Designing a nanobody against an Atlantic cod CARD protein

An aspartate on one of the target's helices sits amid the binding site, with a methionine and an isoleucine nearby and arginines and glutamates further out. The target is a CARD domain-containing protein from Gadus morhua, and the binder is a nanobody. All structures and binding effects here are computed estimates that only experiments could confirm.

Target sequence: LADLELRRVRCEFVKTVKISVIRGLLDDLLEQKVFSTEDKDSVMENERSRKDRARCLIDMVIGKGEKASRIMIASMKKKYYDLCSTLGLISSPAGVGELLP

Starting nanobody: QVQLQESGGGLVQAGGSLRLSCAASGRTSSISAMGWFRQAPGKEREFVAAINRNIGDTKYVDSVKGRFTISRDNSKNTVYLEMNSLKPEDTAVYYCGAARIFDEDSVRPSKYKYWGQGTQVTVSS

Co-folded model of the target and the binder:
């Protein structure tokens, strides 16, 4: 399930995601109405480091449930293929062998 | 920007149970961690339990494991501390804290930006 997939990759997401990707995901999640403007603003608070922003983003999506998590994964696969490769997010079972970072 | 209000304290006999509540209001979307701390007279405020509001991960001090359970109800912006098998040593003012980050340091009072007024728990023998 999508929320379990995000939980699995959470630590590596926090380690590796760049601020530009965080901003792009926030824009997509806002457009898809997964996040409100308050949610986006909370993630981007000036007091948060890049890693804390990443924690806030992924934890909020996981907490919103399976559908919200599916939307985030789809956005990442569509726009941030190299990040998905690093995280071991697999859209197809054809490449069995590396499921974890 | 965040206000916390505790409730549920009181006097109970050893072996009894209490449930503490902490209702959060204000700009709560910025809060990822909520926790319970306690302070007995003449002692430092000590960690009891904490919860990640978004994904539900918890931390407990060893002395309460198996007896206390922290939980949340995000529809009410509230966290709870279910206290069972209470001992006289649990007597303290219990404080609710809130922090922007849930991580390994969420056991430290210094990481919490917002605090409630506290609720007294007294366990008689």
């Amino acid at each position: 399930l999508a929320d379990l997939e995000l939980r699995r990759v959470r630590c590596e997401f926090v380690k590796t995601v760049k601020i530009s990707v965080i901003r792009g995901l926030l824009d997509d999640l806002l457009e898809q109405k997964v996040f409100s403007t308050e949610d986006k603003d909370s993630v981007m608070e000036n007091e948060r480091s890049r890693k804390d922003r990443a924690r806030c983003l992924i934890d909020m999506v996981i907490g919103k449930g399976e559908k919200a998590s599916r939307i985030m994964i789809a956005s990442m696969k569509k726009k941030y293929y190299d990040l998905c490769s690093t995280l071991g997010l697999i859209s197809s079972p054809a490449g069995v062998g590396e499921l974890l970072p | 920007q965040v206000q916390l209000q505790e409730s549920g304290g009181g006097l109970v006999q050893a072996g009894g149970s209490l449930r503490l509540s902490c209702a959060a209001s204000g700009r709560t979307s910025s809060i990822s961690a909520m926790g319970w701390f306690r302070q007995a007279p003449g002692k430092e405020r000590e960690f009891v339990a904490a919860i990640n509001r978004n994904i539900g991960d918890t931390k407990y001090v060893d002395s309460v494991k198996g007896r206390f359970t922290i939980s949340r109800d995000n529809s009410k912006n509230t966290v709870y501390l279910e206290m069972n098998s209470l001992k006289p040593e649990d007597t303290a003012v219990y404080y609710c804290g809130a922090a922007r980050i849930f991580d390994e340091d969420s056991v430290r009072p210094s990481k919490y930006k917002y605090w409630g007024q506290g609720t007294q728990v007294t366990v008689s023998s």

Numbering runs sequentially along each chain, without an antibody scheme. That aspartate, target Asp59, hydrogen bonds to binder Asn52 and lies against binder Asn54 and Ile55, all in CDR2. CDR1 reaches target Glu38, Ser42 and Arg48, while CDR3 meets target Glu45, Glu47, Arg48 and Asp52. Each round mutates the best nanobody so far, the parent, and is compared with it.

Round 1 tries R27D+D57W, and computed binding goes down. In the parent, CDR1 Arg27 grazes target Glu38, Asp41 and Ser42, and CDR2 Asp57 forms a salt bridge with target Arg7. The variant has no reliable placement on the target. Putting an acid near acids or replacing the bridge with a bulky ring could be responsible. The parent stays.

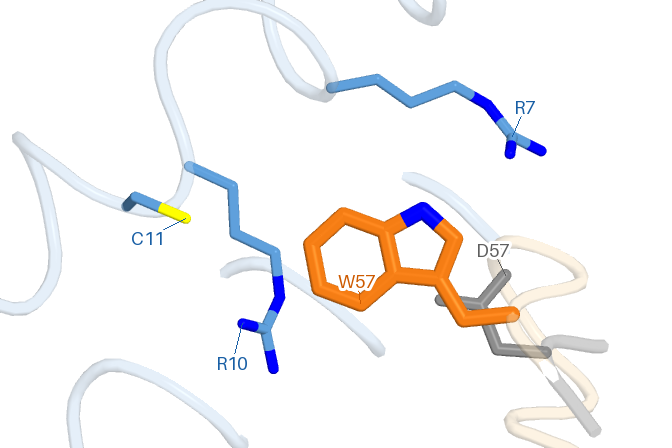
D57W near target Arg7, Arg10 and Cys11, with the old side chain gray, the new one orange and target residues blue. Each close-up shows one of several predicted models, with close polar atoms joined by dashes; the discussion ignores those that don't recur across predictions.

Round 2 tests N52H+I101L. Computed binding goes down, and the pair is dropped. Binder Asn52 had hydrogen bonded to target Asp59, and CDR3 Ile101 had rested against target Asp52. Both mutations alter the shape of a contacting side chain, but with the variant's docking uncertain, neither can be singled out.

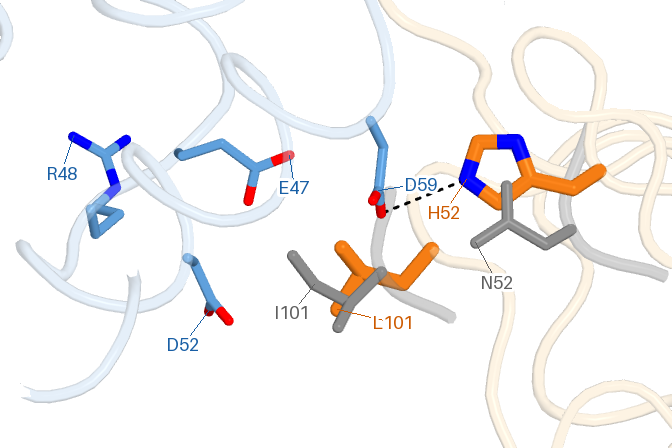
I101L and N52H with target Glu47, Arg48, Asp52 and Asp59.

With S29E+I55Q in round 3, computed binding goes down, leaving the parent in place. Binder Ser29 had hydrogen bonded to target Glu38, and binder Ile55 had lain against target Arg7, Asp59 and Ile62. No convincing complex emerges. Glutamate may repel Glu38, and polar glutamine may be a poor partner for Ile62.

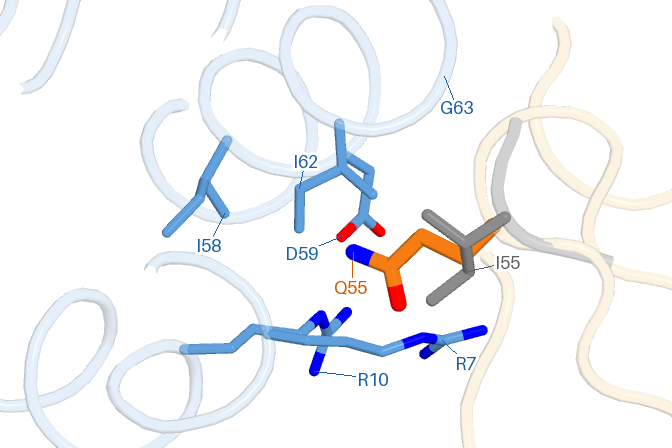
I55Q laid onto the parent's pose, with target Arg7, Arg10, Ile58, Asp59, Ile62 and Gly63.

Round 4 introduces N54F+R100Y, and computed binding goes up. Binder Phe54 covers target Asp59 and Met60 as asparagine did, with a ring that plausibly suits methionine better. In CDR3, Tyr100 leans on target Arg48, giving up arginine's salt bridges to Glu45 and Glu47 and its backbone hydrogen bond to Arg48. Binder Ser29 and Ser30 also lose contacts, and binder Asp103 approaches the like-charged target Asp52. The gain belongs to the pair, which becomes the parent.

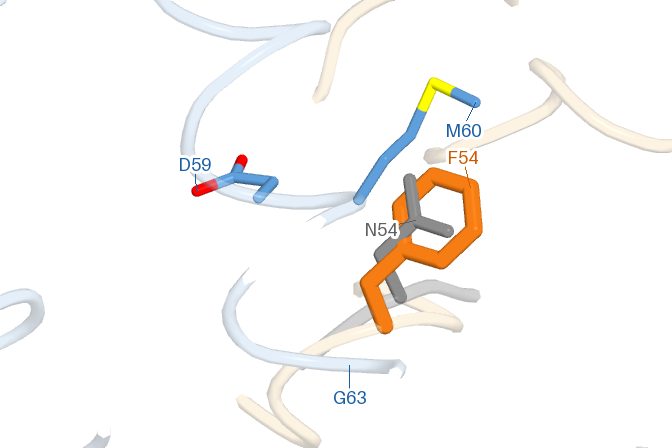
N54F with target Asp59, Met60 and Gly63.

Round 5 makes the single mutation F102W: computed binding goes up. CDR3 Phe102 only brushed target Arg10 and Arg55, whereas Trp102 makes a backbone hydrogen bond to Arg10, and binder Phe54 now reaches target Gly63. The larger ring may help by settling the loop's position. Trp102 is carried forward.

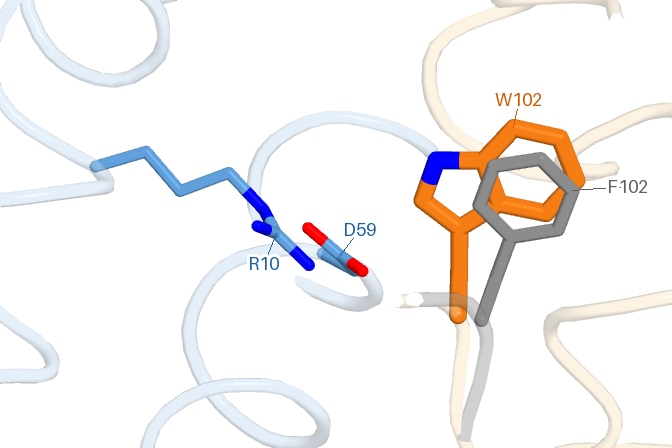
F102W with target Arg10 and Asp59.

In round 6, the reversion Y100R makes computed binding go down. Binder Tyr100 has no consistent contact in this parent. Arginine recovers the salt bridges to target Glu45 and Glu47 and the backbone bond to Arg48, but brings its positive charge close to Arg48, while binder Phe54 leaves target Gly63. Added salt bridges evidently do not guarantee a net gain, and Tyr100 stays.

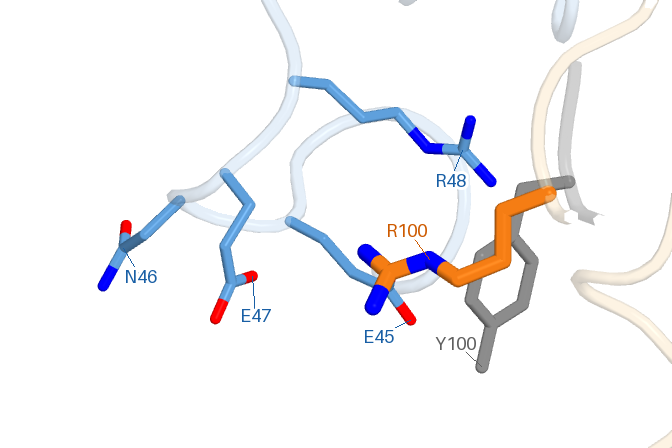
Y100R with target Glu45, Asn46, Glu47 and Arg48.

Round 7 combines N52D+D57V, and computed binding goes down sharply, with no dependable pose. The mutations remove the CDR2 amide that bonded to target Asp59 and the acid that paired with target Arg7. Repulsion between the new binder aspartate and Asp59 is a plausible cause, though it is not tested separately. Both are discarded.

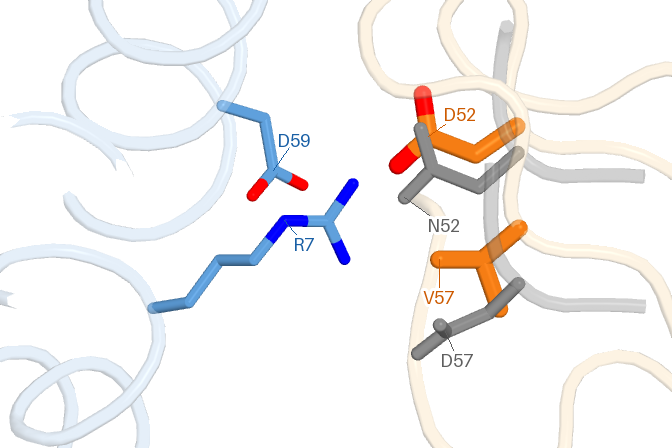
N52D and D57V with target Arg7 and Asp59.

For R27K+W102I in round 8, computed binding goes down. Binder Arg27, which in this parent bridges to target Glu38, gives way to a lysine that pairs with Glu45. Binder Ile102 only skims target Arg10 and Asp59, lacking tryptophan's backbone bond to Arg10. That loss fits round 5, although lysine may contribute. The parent is unchanged.

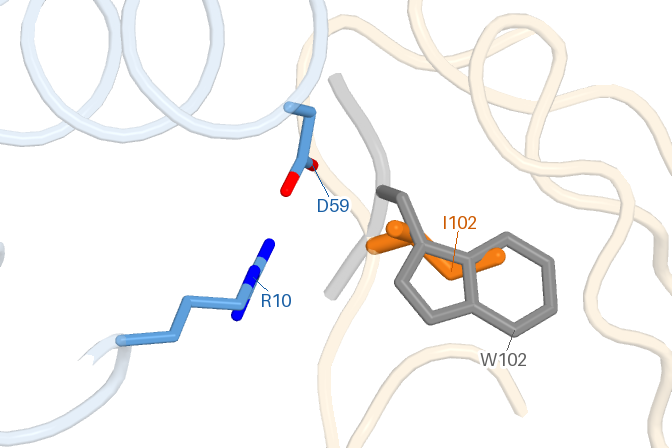
W102I with target Arg10 and Asp59.

Round 9 tests S32K+N52R. Computed binding goes down steeply, and neither is kept. CDR1 Ser32 had only a glancing contact with target Asp59, while binder Asn52 hydrogen bonded to it. Positive charges might seem natural partners for an aspartate, yet the variant cannot be placed with confidence. The long side chains may crowd the spot.

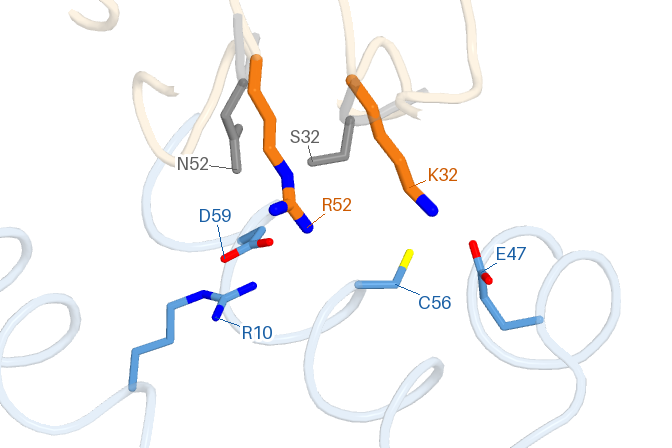
N52R and S32K with target Arg10, Glu47, Cys56 and Asp59.

F54T stands alone in round 10, and computed binding goes down by a wide margin. Binder Phe54 had spread over target Asp59, Met60 and Gly63; with threonine there is no trustworthy pose. The starting nanobody docked with asparagine here, so a ring is not obligatory, but short, branched threonine probably fits this surface poorly. Phe54 stays.

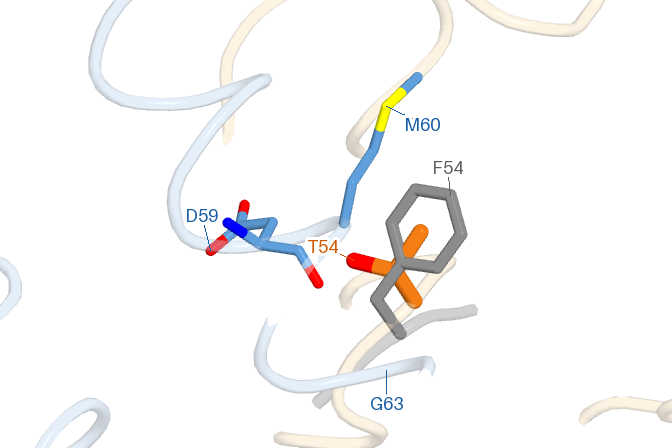
F54T with target Asp59, Met60 and Gly63.

Round 11 tries D57G, and computed binding holds about level. The salt bridge from binder Asp57 to target Arg7 disappears, and glycine makes no lasting contact in its place. The bridge therefore seems dispensable, and its loss alone is unlikely to explain rounds 1 and 7. The parent keeps Asp57.

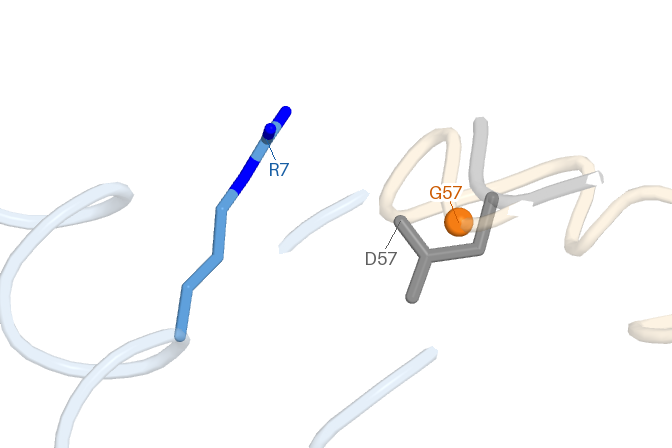
D57G with target Arg7.

Round 12 brings S32F+I101V, and computed binding goes up. Where binder Ser32 hardly met the target, phenylalanine lies against Arg48, Cys56 and Met60. Binder Val101 keeps isoleucine's contact with target Asp52 and adds Arg55. Binder Ser29 and Ser30 gain hydrogen bonds to the target, while Phe54 loses Gly63. Covering the sulfur-containing side chains with a ring is an appealing explanation, though valine may share the credit. Both enter the parent.

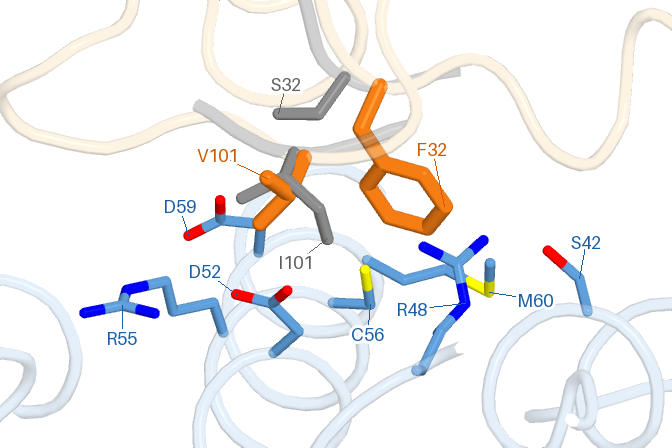
I101V and S32F with target Ser42, Arg48, Asp52, Arg55, Cys56, Asp59 and Met60.

With S29N+I55V in round 13, computed binding goes up. Binder Asn29 retains serine's packing against target Glu38 and backbone bond to Ser42, but not its hydrogen bond to Glu38. Binder Val55, like isoleucine, touches target Asp59 and Ile62 and bonds through the backbone to Arg7. These contacts do not explain the gain. Both mutations are kept.

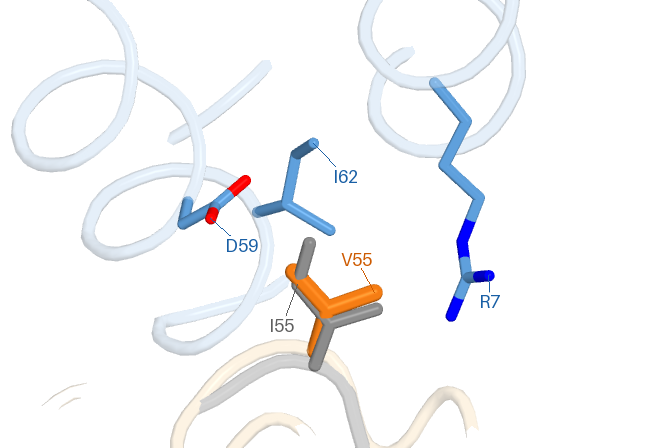
I55V with target Arg7, Asp59 and Ile62.

Round 14 tests N29Y+F54Y, and computed binding goes down. Binder Tyr29 keeps asparagine's contacts and adds packing on target Ser42, while binder Tyr54 rests on target Met60 just as phenylalanine does. Nothing in the contacts accounts for the decline, and the parent stands.

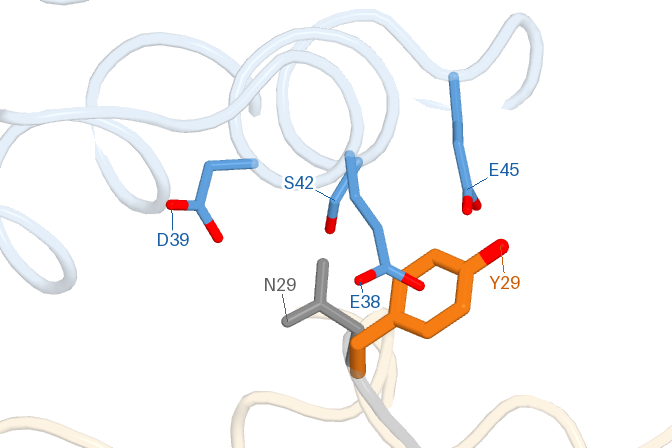
N29Y with target Glu38, Asp39, Ser42 and Glu45.

In round 15, F32Y adds a hydroxyl, and computed binding goes down. The binder ring trades target Arg48 and Met60 for Arg55 and Asp59, staying on Cys56, and hydrogen bonds to Asp59 and the backbone of Arg55 and Cys56. Binder Phe54 and Tyr100 gain some packing, but Val55 and Trp102 lose their backbone bonds to target Arg7 and Arg10, and Val101 leaves target Arg55. Satisfying the hydroxyl appears to shift the interface at a net cost. Phe32 remains.

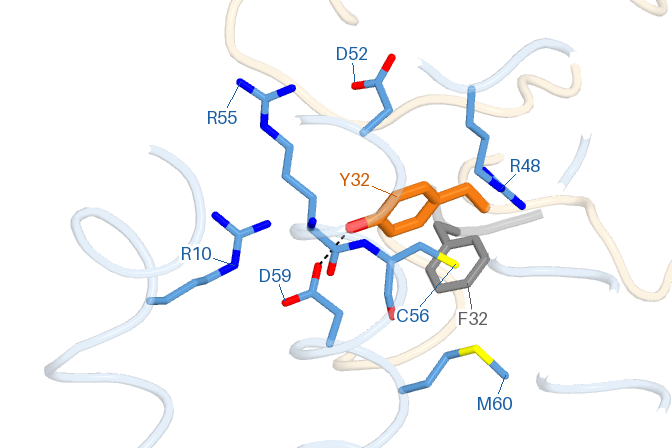
F32Y with target Arg10, Arg48, Asp52, Arg55, Cys56, Asp59 and Met60.

Round 16 revisits Y100R, and computed binding goes up. Binder Tyr100 now has a backbone bond to target Arg48; arginine keeps it and adds salt bridges to Glu45 and Glu47, despite the nearby positive charge of Arg48. Binder Asn29 gains a hydrogen bond to target Asp39, and Phe54 gains packing on Asp59. Arginine's own contacts match round 6, so the opposite result presumably reflects the intervening mutations at binder positions 29, 32, 55 and 101. Arg100 joins the parent.

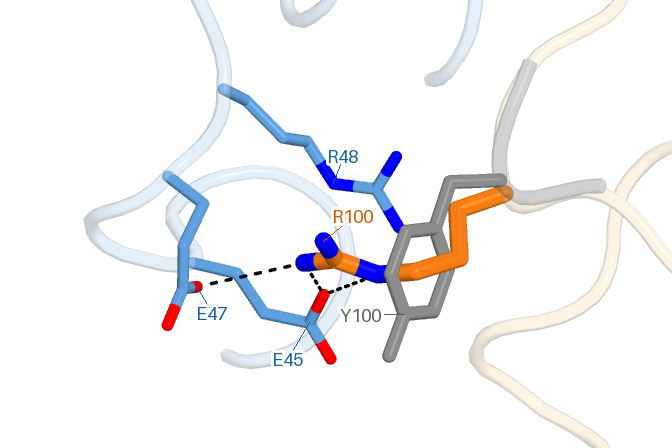
Y100R with target Glu45, Glu47 and Arg48.

Round 17 tries V55L, leaving computed binding essentially unchanged. Binder Leu55 preserves valine's contacts with target Arg7, Asp59 and Ile62 and adds packing on Arg7, while binder Phe54 reaches target Gly63. The position seems to accept either aliphatic shape, and Val55 stays.

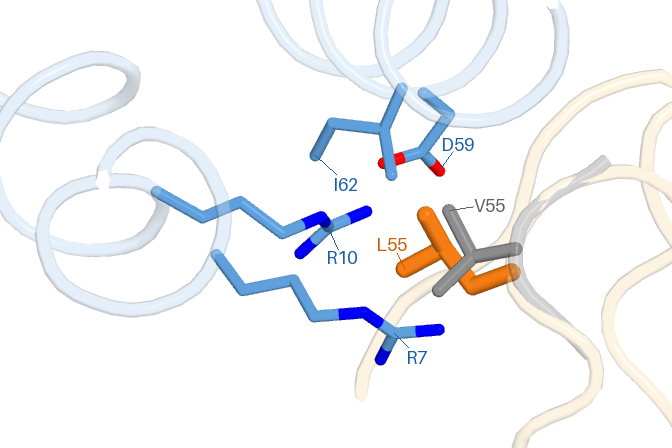
V55L with target Arg7, Arg10, Asp59 and Ile62.

Round 18 tests N52E, and computed binding goes down drastically. Binder Asn52 had hydrogen bonded to target Asp59, and the glutamate variant finds no credible pose. A longer, negative side chain probably neither fits nor supplies the donor that Asp59 accepts. Histidine, aspartate and arginine also accompanied lost poses, but only this round isolates the position. Asn52 is retained.

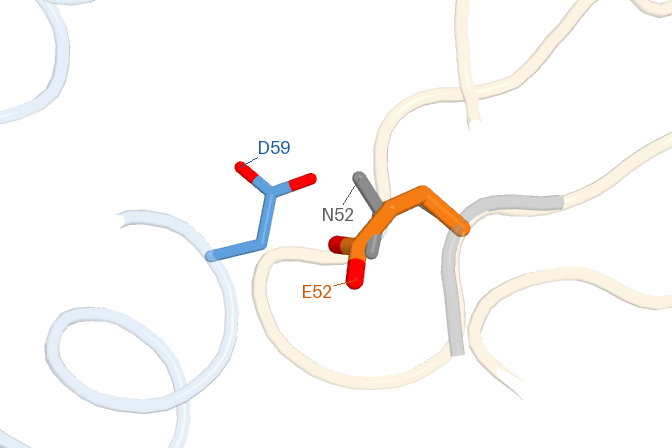
N52E laid onto the parent's pose, with target Asp59.

The best nanobody is the parent from round 16, carrying S29N+S32F+N54F+I55V+I101V+F102W, with the original Arg100 restored. Its computed binding is far above that of the start, and its interface is predicted with confidence.

Final nanobody: QVQLQESGGGLVQAGGSLRLSCAASGRTNSIFAMGWFRQAPGKEREFVAAINRFVGDTKYVDSVKGRFTISRDNSKNTVYLEMNSLKPEDTAVYYCGAARVWDEDSVRPSKYKYWGQGTQVTVSS

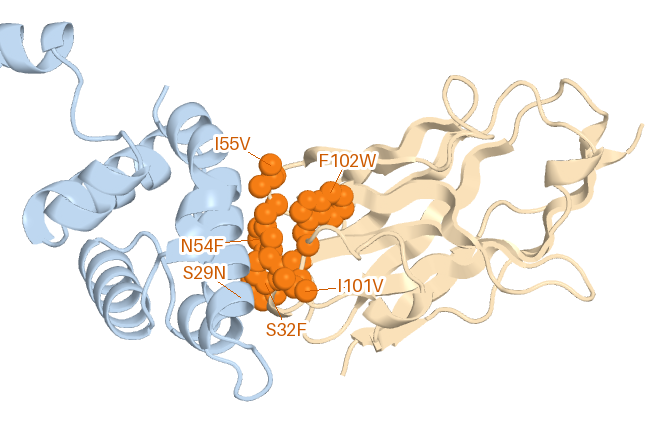
The whole final complex, with the target pale blue, the binder pale orange and side chains that differ from the start as orange spheres.

The predictions favor a binder that grips the helix around target Asp59 and Met60. They favor a small neutral hydrogen bond donor, Asn52, facing Asp59, phenylalanines at binder positions 32 and 54 over Met60 and its neighbors, and an aliphatic residue at binder position 55 against target Ile62. In CDR3 they favor Trp102 by target Arg10 and, as part of a pair of mutations, Val101 against target Asp52, Arg55 and Cys56.

At the edges, the favored design places neutral, polar Asn29 by target Glu38, Asp39 and Ser42. Binder Arg100 pairs usefully with target Glu45 and Glu47 only in the later background, and the salt bridge from binder Asp57 looks optional. The clearest things to avoid are glutamate at binder position 52, threonine at 54 and tyrosine at 32, with other replacements for Asn52 also suspect.